User: The target is the STAS domain-containing protein from Microvirgula.

Target sequence: MRSWPPRAVPDMSERLALPTRVTLADSAALLRTLTPAVARDDCVLDWSAVESADSSALALVFGLQRAATAAGRQLTLTALPNGLATLAQLYGVEHFVSQAD

Starting binder: NNMSKKKDLKKRLKRLKKGKKNKIKEMKKDPKITPEQIEFVEDFYDALIAIQEARIAALEAEEDDQ

Structure prediction before any mutation:
């Protein structure tokens, strides 16, 4: 089966740069504050500045993807930490954390 | 094989349910953890559990058709 090619993020997408730490202390508040943005526009969630993340970071992505989908928007990820990608694969939910090239 | 796939899914489901219970119990002991944070974690685990349950149900439906 021919796979779908990765798509470049459109120039009109809003870039959402995550902070250095995305752990349980941060993730619920990040979901609340970023939900309006991912509902308003197609967004790129940029993980390149993240130095510390735990499993709650995956919960953050899940919540934002649900919010984007409900609003008919697309949410793309870049520079996702390998540990989170591995965790998503372990749970069989890797589709929700697919990254743009 | 479907038997191996279903066994793996049931194992993952059991781990997720136990993990949810243990994580929520741990969070409730910590006075710095807010109800919002607990709901956030609960919602995540519940979504993962529902996905595994749906996959198991699909495999069981295939077995009934054979």
């Amino acid at each position: 089966m021919r796979s779908w090619p990765p798509r470049a993020v459109p120039d009109m997408s809003e870039r959402l740069a995550l902070p250095t730490r995305v752990t349980l202390a941060d993730s619920a508040a990040l979901l609340r504050t970023l939900t309006p943005a991912v509902a308003r526009d197609d967004c790129v969630l940029d993980w390149s500045a993240v130095e510390s993340a735990d499993s709650s970071a995956l919960a953050l992505v899940f919540g934002l993807q649900r919010a984007a989908t409900a609003a008919g928007r697309q949410l793309t990820l870049t520079a996702l930490p390998n540990g989170l990608a591995t965790l998503a694969q372990l749970y069989g939910v890797e589709h929700f954390v697919s990254q743009a090239d | 094989n479907n038997m191996s796939k279903k066994k793996d899914l049931k194992k993952r489901l059991k781990r997720l349910k136990k993990g949810k219970k243990n994580k929520i119990k741990e969070m409730k002991k910590d006075p710095k953890i807010t109800p919002e944070q607990i709901e956030f974690v609960e919602d995540f685990y519940d979504a993962l559990i529902a996905i595994q349950e749906a996959r198991i149900a699909a495999l069981e439906a295939e077995e009934d058709d054979q």

Model: Every structure and binding effect discussed here is computed, not measured.

User: What do the binder replacements F40I and R55K do in the first trial?

Model: Predicted affinity falls sharply, with no reliable pose. On the binder's second helix, F40 nestles among target S27, A28, L31, S56, A59 and L60, while R55 hydrogen-bonds to the backbone of target G92. Isoleucine may fill that pocket less well than a flat ring. The starting design remains the current lead.

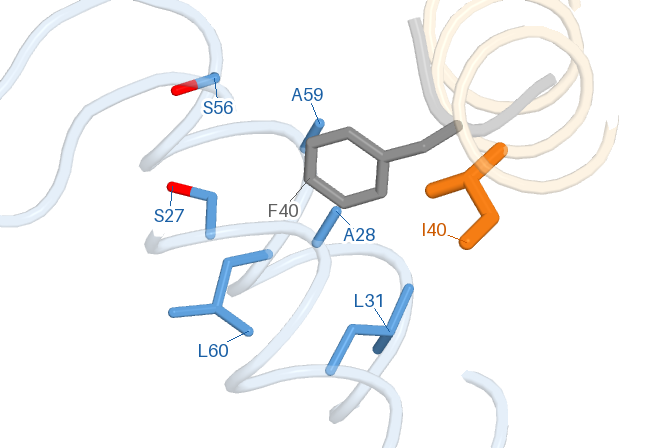
F40I beside target A28, L31 and L60, with the old side chain gray, the new one orange and target residues blue. Here and below, any dashes link polar atoms that lie close in one sampled model; a bond that most other predictions lack is treated as absent in the text.

User: What about R12A with Q52L?

Model: The predicted effect is strongly negative, and the binder's placement becomes uncertain. R12, on the first helix, lies against target Y91 and hydrogen-bonds to the backbone there and at L90. Binder Q52 also bonds to that tyrosine's backbone. Neither new side chain can form such bonds, a plausible cause.

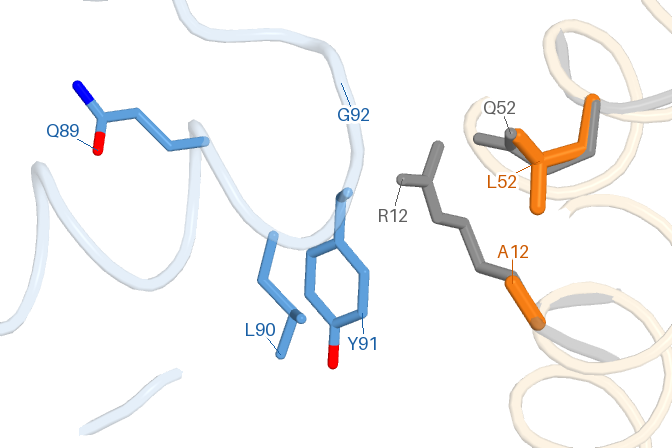
R12A and Q52L laid onto the earlier pose, near target L90, Y91 and G92.

User: And E36R with R55K?

Model: These are predicted to diminish binding greatly. Binder E36 touches target A28 and forms a salt bridge with target R32, so arginine turns attraction into likely repulsion. K55 keeps the bond to target G92, which points toward the charge reversal, though some contacts elsewhere also disappear.

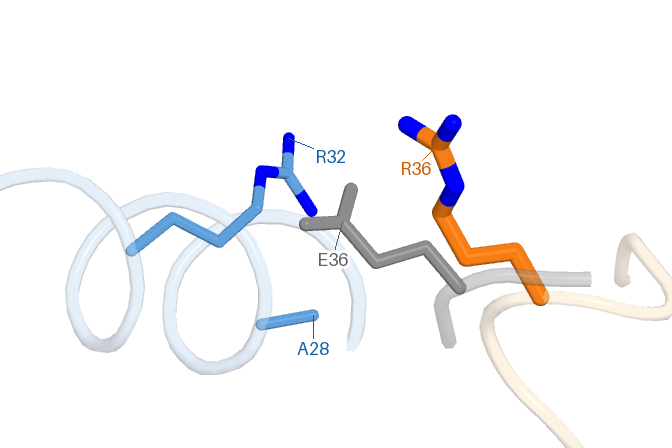
E36R beside target A28 and R32.

User: How do L16F and A47F fare?

Model: Predicted affinity rises, and this becomes the current lead. F16, on the first helix, rests against target Y91 as leucine did. On the second helix, A47 touched only target F62, whereas F47 also reaches F96. Binder F44 gains contact with target Y91, although R12 loses its bond to that residue's backbone. Broader aromatic packing probably helps, but neither replacement can be credited alone.

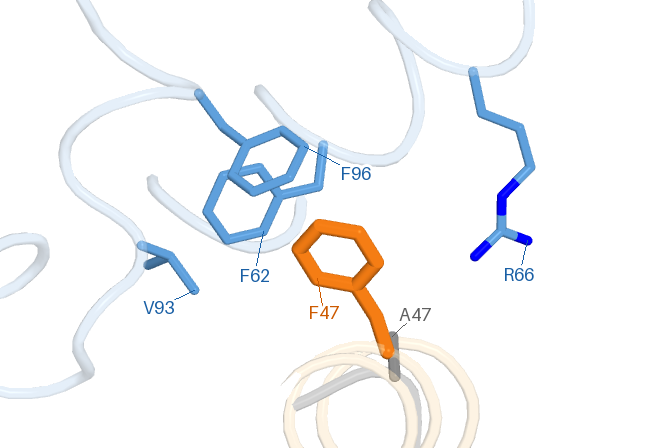
A47F among target F62, R66, V93 and F96.

User: What happens with Q37L and F44Y on that design?

Model: The pair is predicted to be very harmful, leaving no dependable pose. Binder Q37 hydrogen-bonds to the backbone of target L24, which leucine cannot do. F44 sits against target L58, A59, F62 and Y91, a largely nonpolar patch where an added hydroxyl may lack a partner.

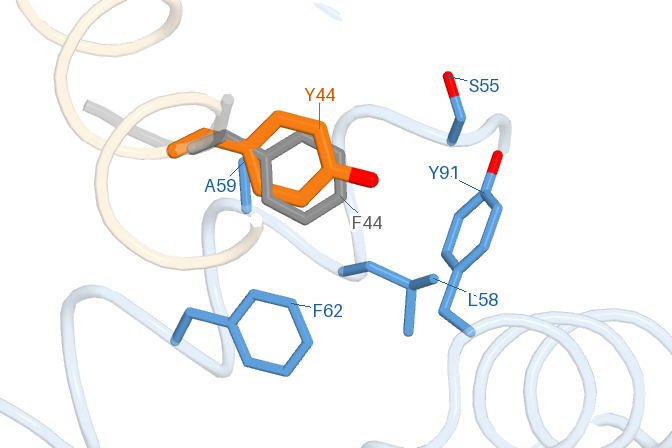
F44Y near target L58, A59, F62 and Y91.

User: Suppose E36R is paired with F47Y?

Model: Predicted affinity is far lower. R36 again trades the salt bridge for a like charge beside target R32. Y47 still touches target F62 but meets R66 instead of F96. Repulsion would explain both E36R trials, and the lost aromatic contact may add to it.

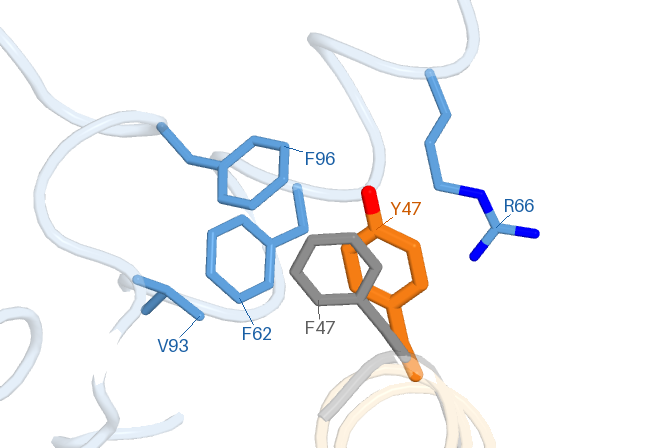
F47Y with target F62, R66, V93 and F96.

User: What comes of F40Y with F44A?

Model: Predicted affinity drops steeply. Y40 keeps the pocket contacts, reaches target L24, and hydrogen-bonds to target S27 and the backbone of S56 and L60. A44, however, touches only target A59, giving up L58, F62 and Y91. The new bonds apparently cannot make up for the missing ring.

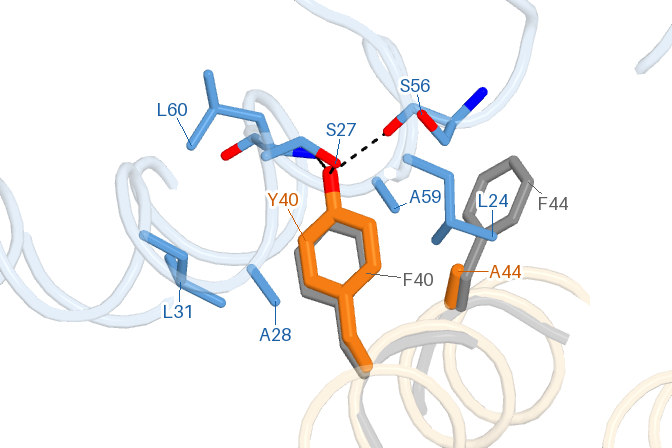
F40Y and F44A, with target residues including S27, S56, A59 and L60.

User: How about F40K and L48N?

Model: The predicted effect is heavily negative, and no clear binding arrangement emerges. Lysine brings a charge to the mostly nonpolar pocket of F40, while asparagine replaces a leucine lying against target Y91 and V93. Burying either polar group is probably costly.

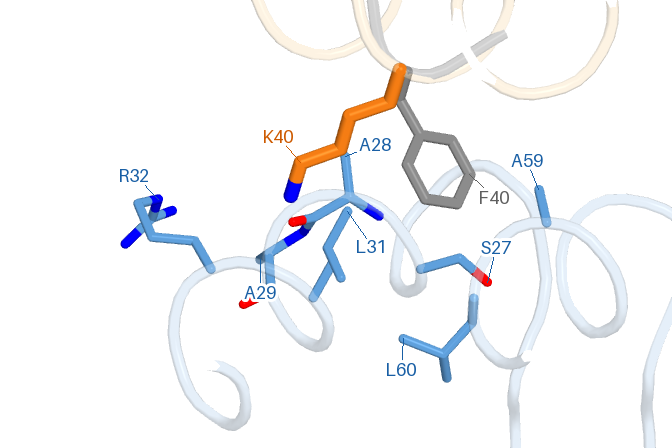
F40K laid onto the earlier pose, near target A28, L31, R32 and L60.

User: And F16V with F40E?

Model: Predicted affinity is much lower, without a trustworthy pose. Valine has less reach toward target Y91 than F16 does. Glutamate would have to shed water to sit beside target L31 and L60, so that pocket may suit neither charge.

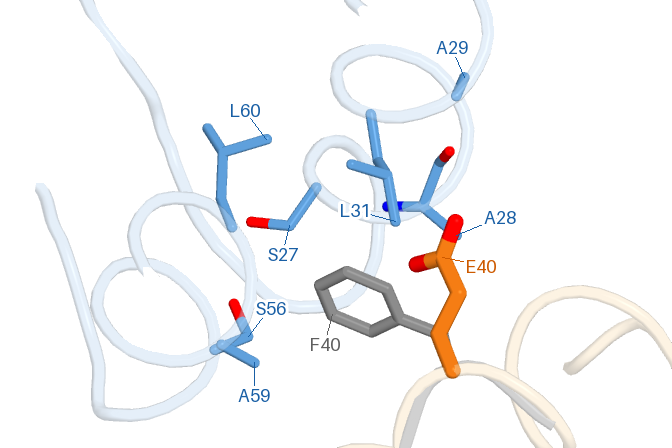
F40E laid onto the earlier pose, near target A28, L31, A59 and L60.

User: What does the trial of F40W and F44S show?

Model: They are predicted to diminish binding severely, and the pose is unresolved. Tryptophan may be too bulky for the pocket at binder position 40, while serine cannot cover target L58 and F62 as F44 does. Either could be responsible.

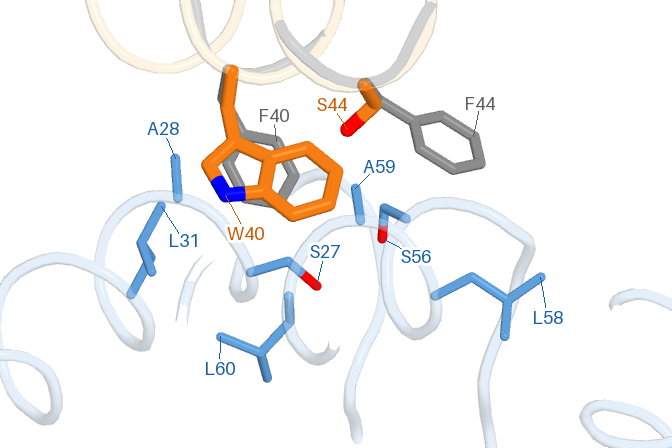
F40W and F44S laid onto the earlier pose, near target L31, L58, A59 and L60.

User: What about F40A with F44W?

Model: Predicted affinity plunges, again with no settled pose. Alanine would leave the pocket by target L31 largely empty, and a larger ring one helical turn away may crowd target A59 and F62 rather than compensate.

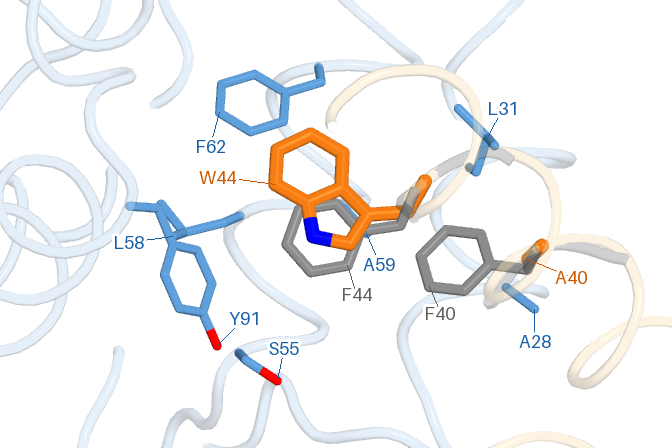
F44W and F40A laid onto the earlier pose, near target L31, A59, F62 and Y91.

User: And F40S with R55Q?

Model: These replacements are predicted to be highly harmful, and the binder cannot be placed with confidence. Serine is small and polar where F40 supplies a broad nonpolar surface. Glutamine, shorter than arginine, may struggle to reach the backbone of target G92.

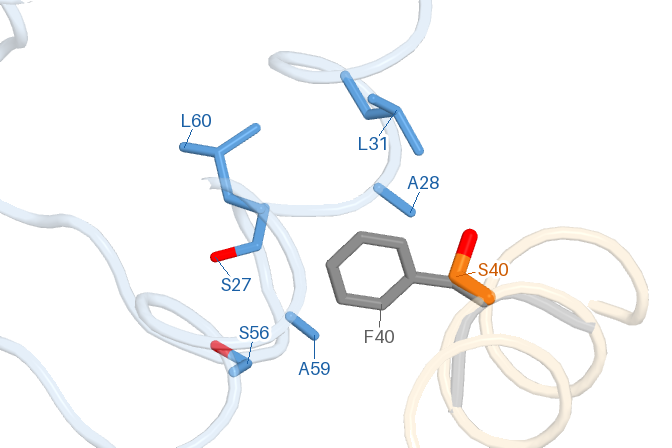
F40S laid onto the earlier pose, near target S27, L31, S56 and L60.

User: How do I51V and R55K turn out?

Model: They are predicted to boost binding, and both join the current lead. On the second helix, I51 was touching target F96, and the smaller V51 touches both V93 and F96, suggesting a closer fit. K55 preserves the bond to the backbone of target G92. Their shares cannot be separated, but the earlier losses involving R55K probably owed more to its partners.

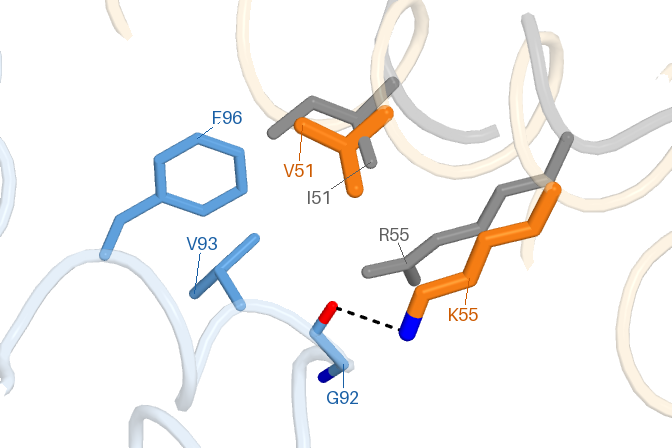
I51V and R55K beside target G92, V93 and F96.

User: What do Q37E and E39D do from there?

Model: Predicted affinity falls. Binder Q37 by now only grazes target L24, A25 and A28, while E37 rests against L24 and A25. Binder position 39 makes no lasting contact with either side chain, and E36 loses touch with target A28. A charge against nonpolar residues may be unfavorable, but the contacts give no clear explanation.

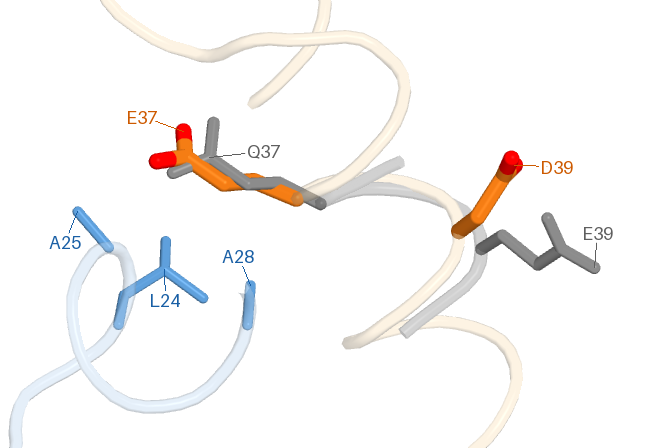
Q37E and E39D, with target L24, A25 and A28.

User: What about R12L and F16M?

Model: The predicted effect is negative by a wide margin. Binder R12 and F16 both lie against target Y91. M16 keeps that contact, but L12 loses it and merely brushes target L90. Arginine's length and phenylalanine's flat face may both help cover the tyrosine.

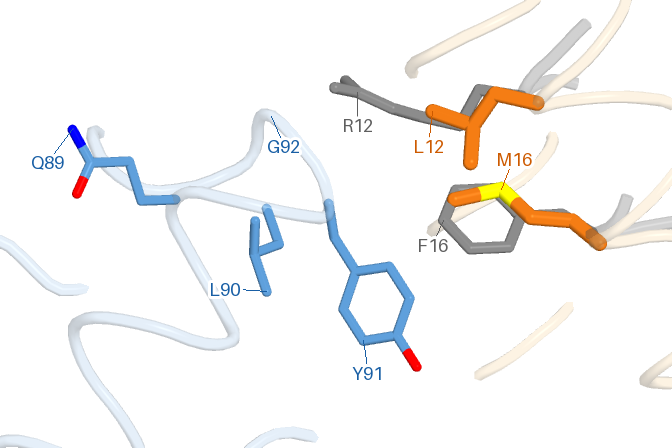
R12L and F16M near target L90, Y91 and G92.

User: And R12A with F40A?

Model: Predicted affinity is far lower, with no credible pose. The alanines strip away the side chains covering target Y91 and filling the pocket by target L31, probably weakening separate parts of the interface at once.

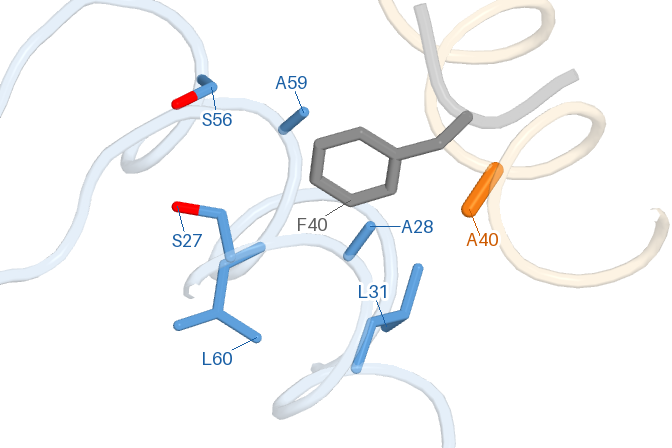
F40A near target A28, L31, A59 and L60.

User: How does F40Y fare with K55Q?

Model: The pair is predicted to be harmful. Y40 again fills the pocket and bonds to target S27 and the backbone of S56 and L60, but Q55 loses the bond to target G92 and hardly reaches it. The loss is milder than with F40Y and F44A, hinting that removing F44 was costly there, although the parent designs differ.

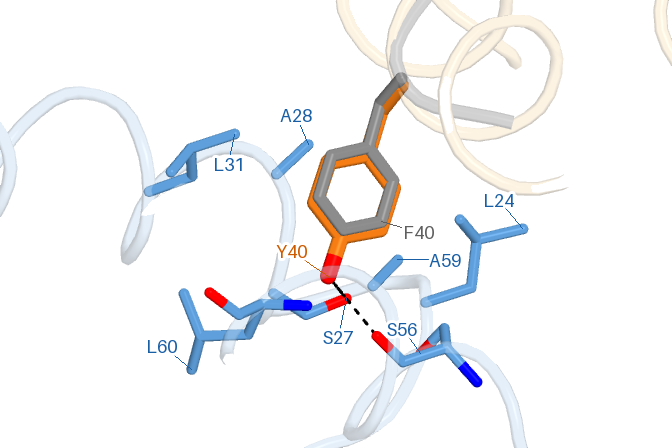
F40Y among target L24, S27, L31, S56 and L60.

User: Which design is best overall, and what does this target want?

Model: The best carries L16F, A47F, I51V and R55K. Its predicted affinity is far higher than the starting design's, and its modelled interface is confident.

Final binder: NNMSKKKDLKKRLKRFKKGKKNKIKEMKKDPKITPEQIEFVEDFYDFLIAVQEAKIAALEAEEDDQ

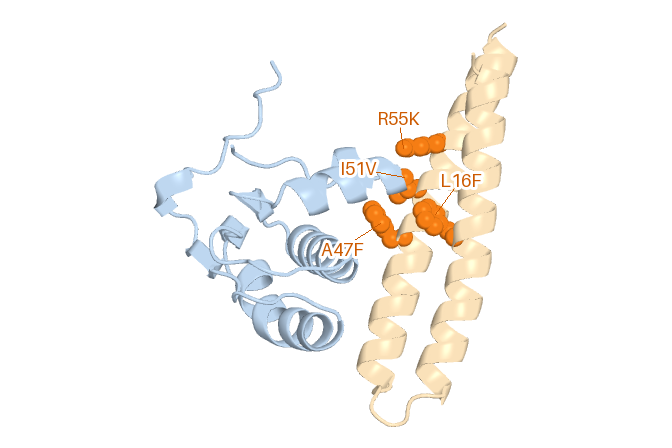
The whole final complex, with the target pale blue, the binder pale orange and the side chains that differ from the start as orange spheres.

The predictions favor a nonpolar stripe along the binder's second helix: F40 in the pocket by target L31 and L60, F44 against target L58, F62 and Y91, and F47, L48 and a compact V51 over the patch formed by target F62, Y91, V93 and F96. From the first helix, a long R12 and an aromatic F16 cover target Y91. Around this core, they favor an acidic E36 facing target R32, Q52 bonding to the backbone of target Y91, and a long hydrogen-bond donor such as K55 reaching target G92.

Since replacements came in pairs, individual preferences are inferences. The predictions argue against a positive charge at binder position 36, shorter side chains at 12, polar ones at 48, and giving up phenylalanine at 40 or 44, especially for anything small or, at 40, charged.